# Shaping a minibinder against an archaeal nucleoside-triphosphatase

The target was ENH03_00725, a nucleoside-triphosphatase from the TACK group of archaea. Its site combined a helix, where leucines lay among positively charged side chains, with neighboring strands and loops that mixed hydrophobic and charged residues.

Target sequence: MEQTKDNKRHVFLTGPPRIGKTTVILKVIGRLRLKGVKIGGMISREILEEGRRVGFKIIDLKANREGILAHVKQKSGPRVGKYRVCLKDLDEIGARAILEACREASLIVIDEVGPMELYSREFKKAVSEALDSGKIVLGTIHYRARTAFTNSIRGRGDVDLIEVTYENRDRLPERITREILERINEAGGG

Starting binder, 64 residues in three helices: SFAEIMKALEEFKPLLIILMNNGKLSRKRYGGKKESEADKKAEEKERKELMAIFLEIVEEAKKQ

Computed backbone of the complex, before any changes:
């Protein structure tokens, strides 16, 4: 099989919790929106009550809709630590946002492919479709998630996997923005 | 152009609001304690941090 110099298409960030992966994603999204790039997909954010983390929410980037990824008070669903995953919202908001982006966006954001999200068959199907859509995926992978699914993403020849560190995080947004724009332009805007 | 930057900033406003790391969704879905003064202070700090991110991006575009 021949390798080409420009076989990287997707960018995935990894790194320890709270290193700032989502902040890097948000800065890239902002820069690309100013360049006119049509962006879809999902991100997750923690939910705090009185300074304590009680769960995580999912945000549909195109529709600006939110739902529960996982919560300490969630009554049913798979358990991750002290939280239970809300599969209904993960499927109906998260996976749906990814699938819609496959059809309607130029860039598909997926933050995060991690232990909570991996309980959803629909989420995994959406991620796989996004990676094979011909569009660029900008995503994150949980630092310690070493499943068959996440290992397959990490091992893809078209995935540029970048570890976020305190040393590099401030210069990553410009670097990633430039690389994505170059890849979009090389594909003829496709 | 300045007009395109201002338009883009307005487009970020709904995203900025929903990005805020607060307990409103949690309290709506599961109930819970009313928003405390500590929650209000944390929300204001987060709003300022998110605004700084988007303002930095807009300012960089102005220099281009």
């Amino acid at each position: 099989m021949e390798q080409t110099k420009d076989n990287k298409r997707h960018v995935f960030l990894t790194g320890p919790p709270r290193i700032g992966k989502t902040t890097v994603i948000l800065k890239v999204i902002g820069r690309l929106r100013l360049k006119g790039v049509k962006i879809g997909g999902m991100i997750s954010r923690e939910i705090l009550e009185e300074g304590r983390r009680v769960g995580f929410k999912i945000i549909d980037l195109k529709a600006n809709r939110e739902g529960i990824l996982a919560h300490v008070k969630q009554k049913s669903g798979p358990r991750v630590g002290k939280y239970r995953v809300c599969l209904k919202d993960l499927d109906e908001i998260g996976a749906r946002a990814i699938l819609e982006a496959c059809r309607e966006a130029s860039l598909i954001v997926i933050d995060e492919v991690g232990p909570m999200e991996l309980y959803s068959r629909e989420f995994k199907k959406a991620v796989s479709e996004a990676l094979d859509s011909g569009k660029i995926v900008l995503g994150t992978i949980h630092y310690r998630a070493r499943t068959a699914f996440t290992n397959s993403i990490r091992g893809r020849g078209d995935v540029d996997l970048i570890e976020v560190t305190y040393e590099n995080r401030d210069r990553l947004p410009e670097r990633i923005t430039r690389e994505i724009l170059e890849r979009i332009n090389e594909a003829g805007g496709g | 152009s300045f007009a395109e930057i201002m338009k883009a900033l307005e487009e970020f406003k709904p995203l900025l609001i929903i990005l805020m790391n607060n307990g409103k969704l949690s309290r709506k879905r599961y109930g819970g304690k009313k928003e405390s003064e500590a929650d209000k202070k944390a929300e204001e700090k987060e709003r300022k941090e998110l605004m700084a991110i988007f303002l930095e991006i807009v300012e960089e575009a102005k220099k281009q």

Every structure and binding outcome here came from computational prediction, with nothing measured. Each variant was compared with the working design, the best binder so far, and its swaps were kept only if it improved on that design. Target residues are always labeled as such, and all others belong to the binder.

## The strands and their flanking loops

The first variant was Leu15Ala + Leu25Gln + Glu46Pro + Ile53Leu. Leu15 had rested on target Leu61, Leu25 on target Lys57 and Glu66 through Ile68, and Ile53 on target Lys27, while Glu46 paired with target Arg45. Relative to the start, predicted binding was far worse. Gln25 hydrogen-bonded to the target backbone but left target Lys57 and Ile68, and Ala15 made little contact. Lost hydrophobic packing and a proline within helix 3 were plausible causes.

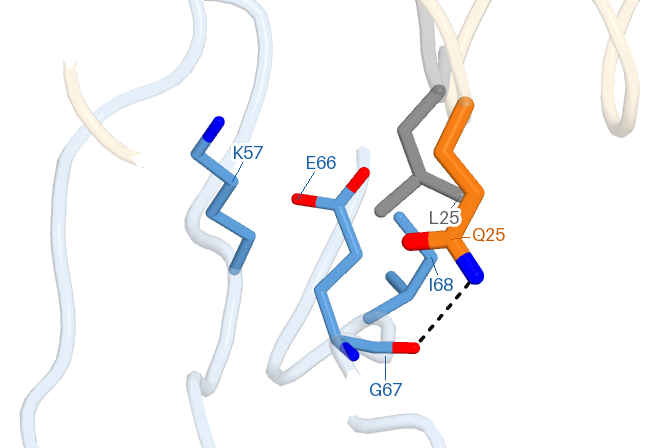
Leu25Gln beside target Lys57, Glu66, Gly67 and Ile68, with the old side chain gray, the new one orange and target residues blue. Throughout, dashed lines are the polar contacts of just the one model drawn; a bond that most other predictions lack is treated as absent in the text.

Next came Leu19Phe + Leu25Phe + Asp39Tyr + Ile57Val. Leu19 had nestled among target Leu26, Ile43 and Arg45, Leu25 lay on the strands, Asp39 bonded to the backbone of target Glu50, and Ile57 faced the target helix. As modelled, the combination was likely a large setback. Phe19 lost target Leu26 and a hydrogen bond to target Arg45, while Phe25 lost target Lys57. Rigid rings may have fitted poorly where leucines had sat.

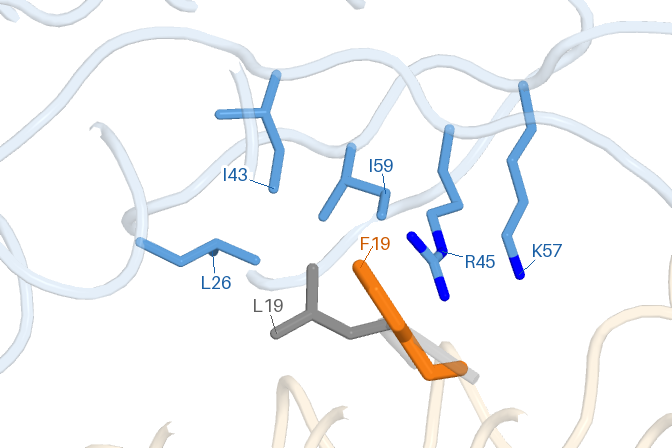
Leu19Phe among target Leu26, Ile43, Arg45 and Ile59.

In Ile18Leu + Asn21Asp + Ser36Met + Asp39Asn, the original Ile18 had touched target Ile59 and Asn64 through Glu66, and Asn21 target Glu46 and Leu48. Ser36 and Asp39 lay by target Glu50. The swaps reduced predicted affinity. Leu18 kept most contacts, but Asp21 lost both partners and Met36 found none. A new negative charge near target Glu46 may have been unwelcome.

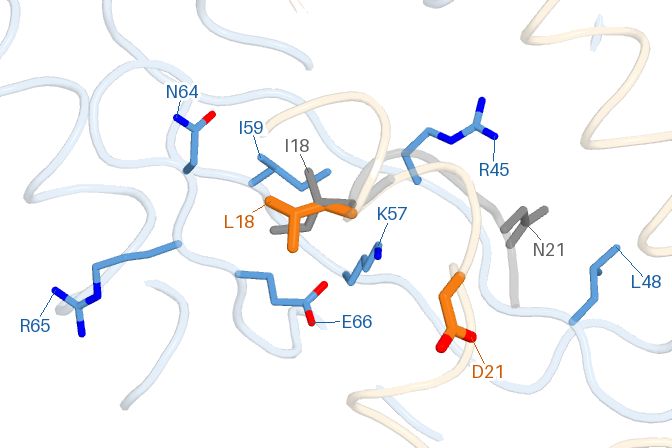
Ile18Leu and Asn21Asp near target Leu48, Lys57, Ile59 and Glu66.

Asn21Ser + Tyr30Phe + Lys33Tyr + Glu46Lys altered two salt bridges, Lys33 to target Glu50 and Glu46 to target Arg45. Asn21 had touched target Glu46 and Leu48, and Tyr30 had hydrogen-bonded to target Gln74. According to the model, affinity probably fell. Ser21 made little contact, Tyr33 leaned on target Glu49 and Glu50, and Lys46 paired with target Glu46 while approaching the positive target Arg45. The cost could have been spread over several positions.

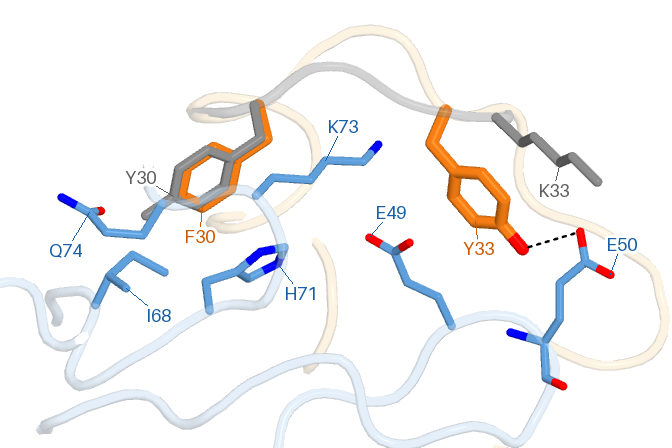
Tyr30Phe and Lys33Tyr with target Glu49, Glu50, His71 and Gln74.

Tyr30Phe was then tried alone. Besides bonding to target Gln74, the tyrosine had lain against target Ile68, His71 and Lys73. With the swap in place, the modelled interaction stayed about the same. Phe30 kept all that packing without the hydrogen bond, suggesting that the hydroxyl contributed little.

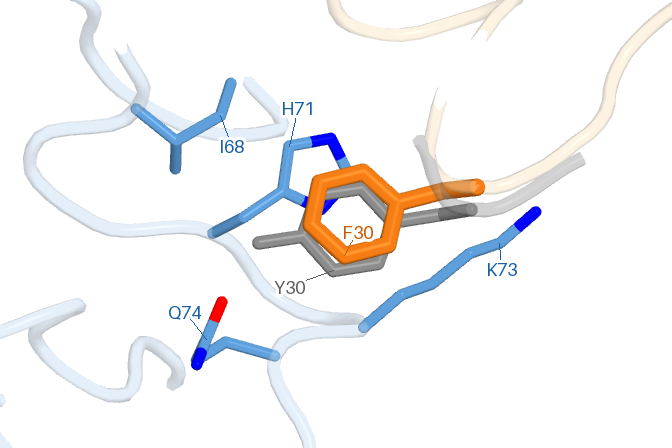
Tyr30Phe against target Ile68, His71, Lys73 and Gln74.

## Helix 3 and the surface facing it

Glu43Leu changed a helix 3 residue that had no consistent target contact. In this variant, the binder's predicted hold was stronger, and it became the working design. Leu43 reached target Leu48, probably covering an exposed hydrophobic side chain better than a charged glutamate could. Contacts also shifted elsewhere, with Leu15 gaining target Ile59 and Leu19 losing target Ile43.

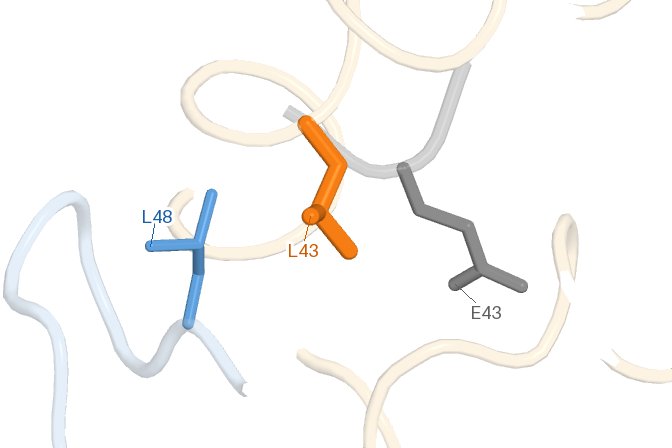
Glu43Leu beside target Leu48, with the old binder overlaid on the new pose.

On that background came Leu15Val + Ile53Tyr + Glu56Asp + Ala61Leu. Leu15 had touched target Ile59 and Leu61. Along the target helix, Ile53 met target Thr23, Leu26 and Lys27, Glu56 paired with that lysine, and Ala61 met target Leu34. This variant was predicted to bind worse than the working design. Tyr53 bonded to target Arg31 but left target Thr23 and Leu26, and the other three made little or no contact. Leu43 also lost target Leu48, suggesting a less favorable seating of helix 3.

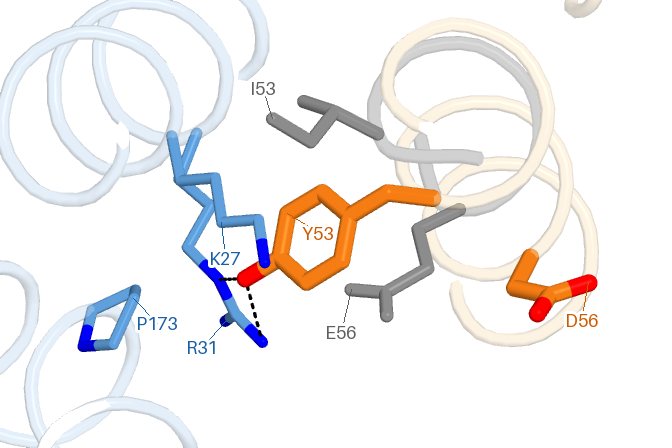
Ile53Tyr and Glu56Asp near target Lys27 and Arg31, with the old binder overlaid on the new pose.

## Around target Arg45

Leu19Met replaced a helix 1 leucine that now touched target Leu26, Arg45 and Ile59. The prediction was a wash, so leucine stayed. Met19 kept the first two partners, and its flexible, nonpolar chain presumably filled much the same space.

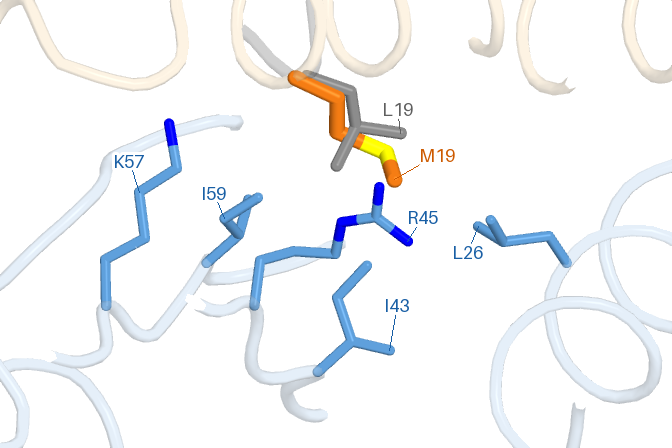
Leu19Met among target Leu26, Ile43, Arg45 and Ile59.

Ile18Arg + Leu19Met + Asn21Glu + Asp39Asn combined that swap with three others. Ile18 had lain against target Ile59, Asn64 and Glu66, Asn21 grazed target Lys57, and Asp39 bonded to the backbone of target Glu50. Together they lowered computed affinity. Most contacts survived, and Arg18 added a bond to the backbone of target Asn64, so the contacts offered no clear explanation. Since Leu19Met alone was neutral, suspicion fell on its companions.

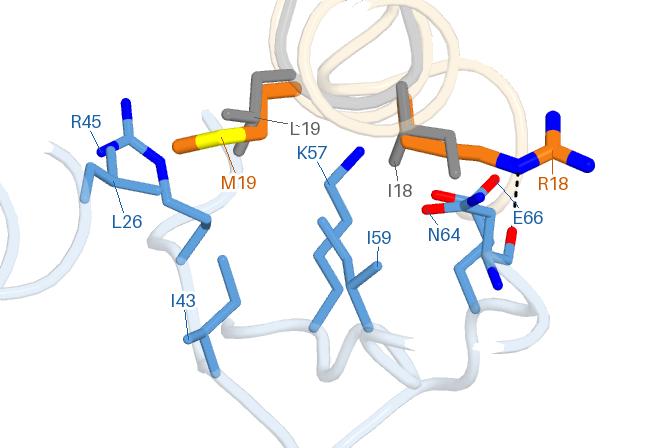
Ile18Arg and Leu19Met with target Leu26, Arg45, Ile59 and Asn64.

Pro14Ala + Asp39Glu + Glu46Arg + Glu56Asp followed. Pro14 had touched target Asn64 and Asp39 the backbone of target Glu50, while Glu46 and Glu56 formed salt bridges with target Arg45 and Lys27, respectively. The model indicated a probable gain in affinity, and all four joined Leu43 in the working design.

Both salt bridges disappeared, and Ala14, Glu39 and Asp56 only skimmed the target. Arg46, despite nearby target Arg45, bonded to the backbone of target Glu46 and lay along target Leu48. Its long reach may have helped, as may removing a proline from helix 1, but neither was tested alone.

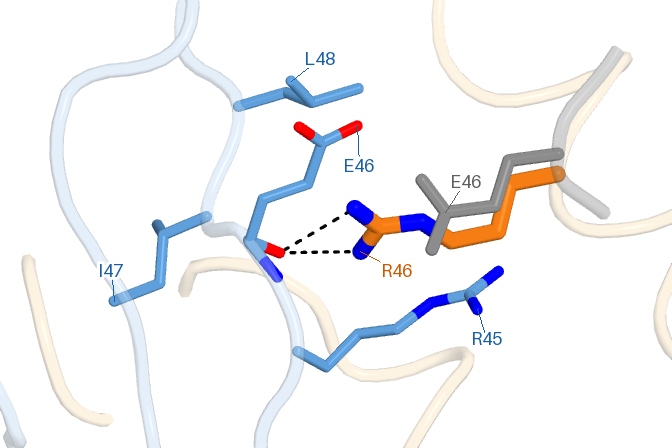
The binder's Glu46Arg beside target Arg45, Glu46, Ile47 and Leu48.

In Leu15Ile + Leu43Phe + Arg46His + Gln64Lys, the outgoing Leu15 had touched target Leu61, Leu43 and Arg46 shared target Leu48, and Gln64 met target Lys35. Once these swaps were made, the predicted interaction weakened. Packing against both target leucines persisted, but His46 lacked arginine's backbone bond, and Lys64 put a positive charge beside target Lys35. Either could have contributed.

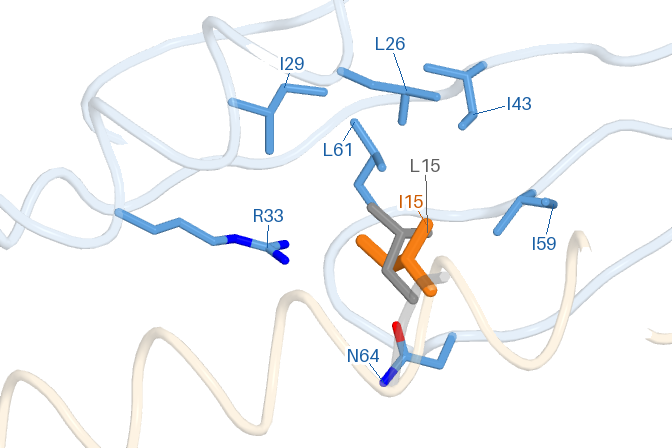
Leu15Ile near target Ile29, Ile59, Leu61 and Asn64.

## The target helix and the strands beside it

The next variant was Ile5Thr + Asn22Gly + Leu50Ile + Ile57Lys. Ile5 and Leu50 had been peripheral, whereas Asn22 touched target Ile47 and bonded to the backbone of target Leu48, and Ile57 covered target Gly30 and Leu34. This was predicted to be a major setback. Gly22 lost those contacts, and Lys57 left target Gly30 and sat near target Arg31. A looser binder loop and charge repulsion were both reasonable suspects.

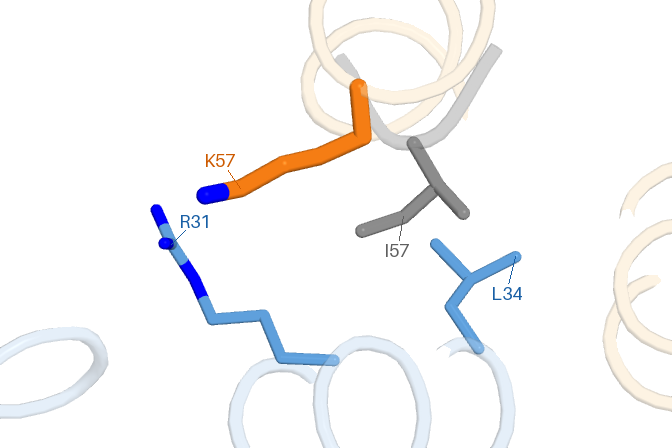
Ile57Lys by target Arg31 and Leu34, with the old binder overlaid on the new pose.

Asn22Ile + Gly23Phe + Leu25Gln + Gln64Tyr changed the same asparagine, along with Gly23 near target Ile47, Leu25 on target Glu66 through Ile68, and Gln64 on target Lys35. The set reduced expected affinity, although every new side chain found contacts. Ile22 lacked the bond to the backbone of target Leu48, and Gln25 placed a polar group by target Ile68. Those changes may have outweighed the packing added by Phe23 and Tyr64.

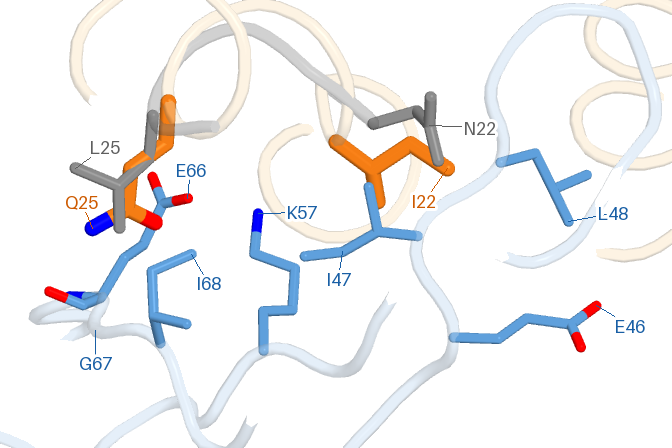
Leu25Gln and Asn22Ile with target Ile47, Leu48, Glu66 and Ile68.

Before Ala8Leu + Ile18Phe + Leu19Tyr + Glu39His, Ala8 had touched target Arg33 and Leu34, Ile18 target Ile59, Asn64 and Glu66, and Leu19 target Leu26, Ile43 and Arg45. Glu39 was marginal. By the model's estimate, affinity dropped sharply. Leu8 lost target Arg33 and His39 stayed marginal, yet Phe18 and Tyr19 touched more of the target than before. The contacts did not explain so large a drop, though ring bulk at position 19 was again a possibility.

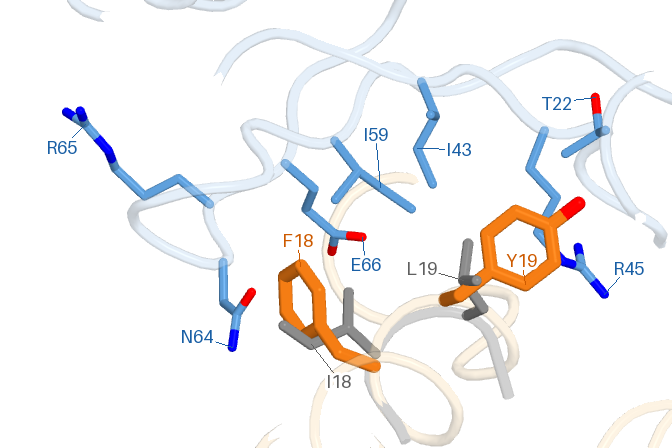
Leu19Tyr and Ile18Phe among target Thr22, Ile43, Arg45, Ile59 and Glu66.

Ile5Tyr + Asn21Lys + Ala42Phe + Arg46Tyr replaced two fringe residues, Ile5 and Ala42, and two that made hydrogen bonds, Asn21 to target Lys57 and Arg46 to target Glu46. Here the binder's modelled grip was weaker. Phe42 reached target Leu48 and Tyr46 bonded to target Arg45, but both earlier bonds vanished. The replacements perhaps failed to compensate.

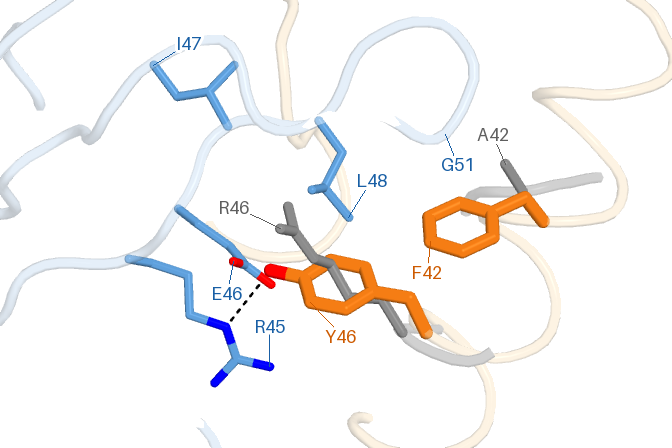
Arg46Tyr and Ala42Phe near target Arg45, Glu46, Leu48 and Gly51.

In Asn22Ala + Tyr30Phe + Ala42Val + Ile57Phe, the old Asn22 had held target Ile47 and Leu48, Tyr30 bonded to target Gln74, Ala42 brushed target Gly51, and Ile57 covered target Gly30 and Leu34. Compared with the working design, predicted binding was worse. Both phenylalanines kept their predecessors' packing and Val42 met target Gly51, but Ala22 scarcely reached the strand. Losing asparagine's hydrogen bond was a plausible cause, whereas Tyr30Phe had earlier been neutral alone.

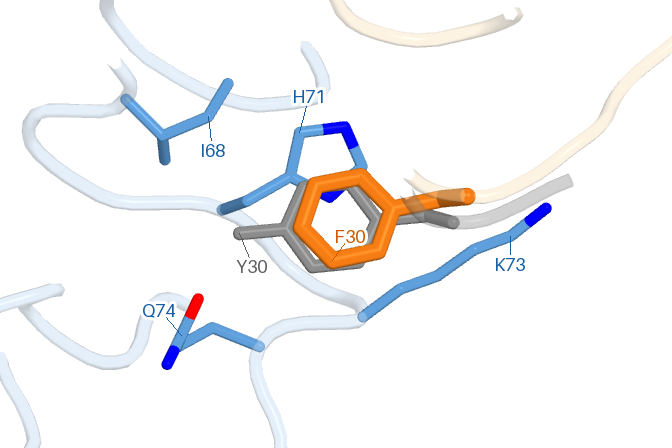
Tyr30Phe beside target Ile68, His71, Lys73 and Gln74.

## The contact face of helix 1

Ala8Val + Leu9Val + Phe12Leu + Gln64Arg involved residues facing the target helix. Ala8 and Leu9 had shared target Leu34, Phe12 lay over target Leu26, Ile29 and Gly30, and Gln64 met target Lys35. With these swaps, the computed interaction weakened greatly. Val8 kept its contacts, but Val9 and Leu12 had no lasting ones, and Arg64 brought like charge near target Lys35. Glycine leaves a hollow on a helix surface, which phenylalanine probably filled better than leucine could.

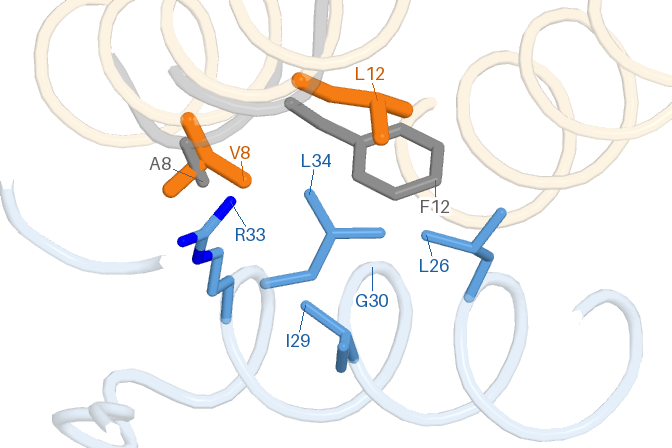
Ala8Val and Phe12Leu facing target Leu26, Ile29, Gly30, Arg33 and Leu34.

Leu19Met was tried again in the current working design, where Leu19 touched target Leu26, Ile43 and Arg45. The binder's predicted hold was essentially unchanged, and leucine remained. Met19 lost target Ile43 while Leu16 picked up target Leu26, again suggesting that a similarly sized, flexible hydrophobic residue could serve.

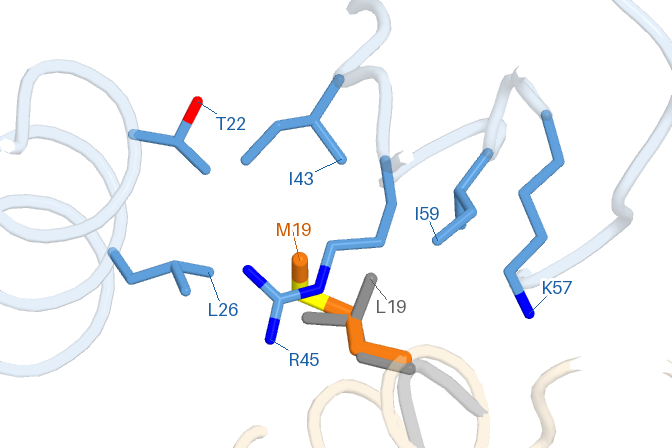
Leu19Met near target Thr22, Leu26, Ile43 and Arg45.

## The whole interface

The best design carried Pro14Ala + Asp39Glu + Glu43Leu + Glu46Arg + Glu56Asp. It was predicted to bind far better than the start, and its interface was modelled with confidence.

Final sequence: SFAEIMKALEEFKALLIILMNNGKLSRKRYGGKKESEAEKKALEKRRKELMAIFLDIVEEAKKQ

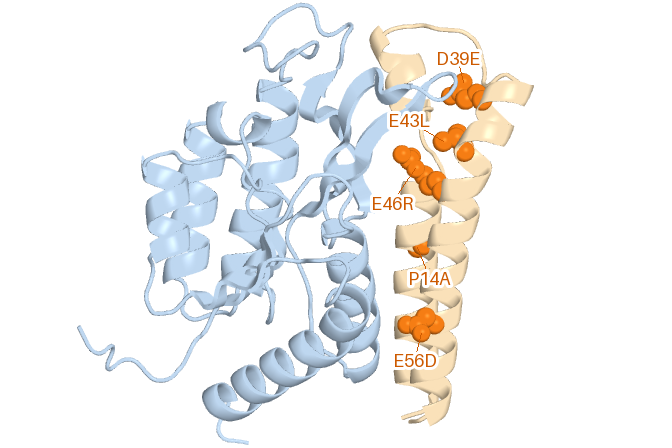
The final complex, with the target pale blue, the binder pale orange and side chains that differ from the start as orange spheres.

On the target helix, the predictions favored hydrophobic cover: an aromatic Phe12 over target Gly30, with aliphatic Ile53 and Ile57 alongside. Toward the strands they favored Leu15, Ile18 and Leu25, and leucine or methionine at position 19. Position 30 accepted an aromatic ring with or without its hydroxyl. Arg29 and Glu60 formed salt bridges with target Asp89 and Arg31, but were never varied.

Target Leu48 offered the clearest opportunity. Placing Leu43 against it was the only predicted gain traced to a single swap. Nearby, the predictions favored Asn22 and Arg46, polar residues that combined packing with hydrogen bonds to the strand's backbone.

The predictions disfavored variants with rings at position 19, glutamine at 25, smaller side chains at 12 or 15, replacements for Asn21 or Asn22, or positive charges facing target Arg31 and Lys35. These warnings came from combined swaps, so each remains an inference. Overall, the modelled site favored well-fitted hydrophobic side chains and backbone hydrogen bonds over added bulk.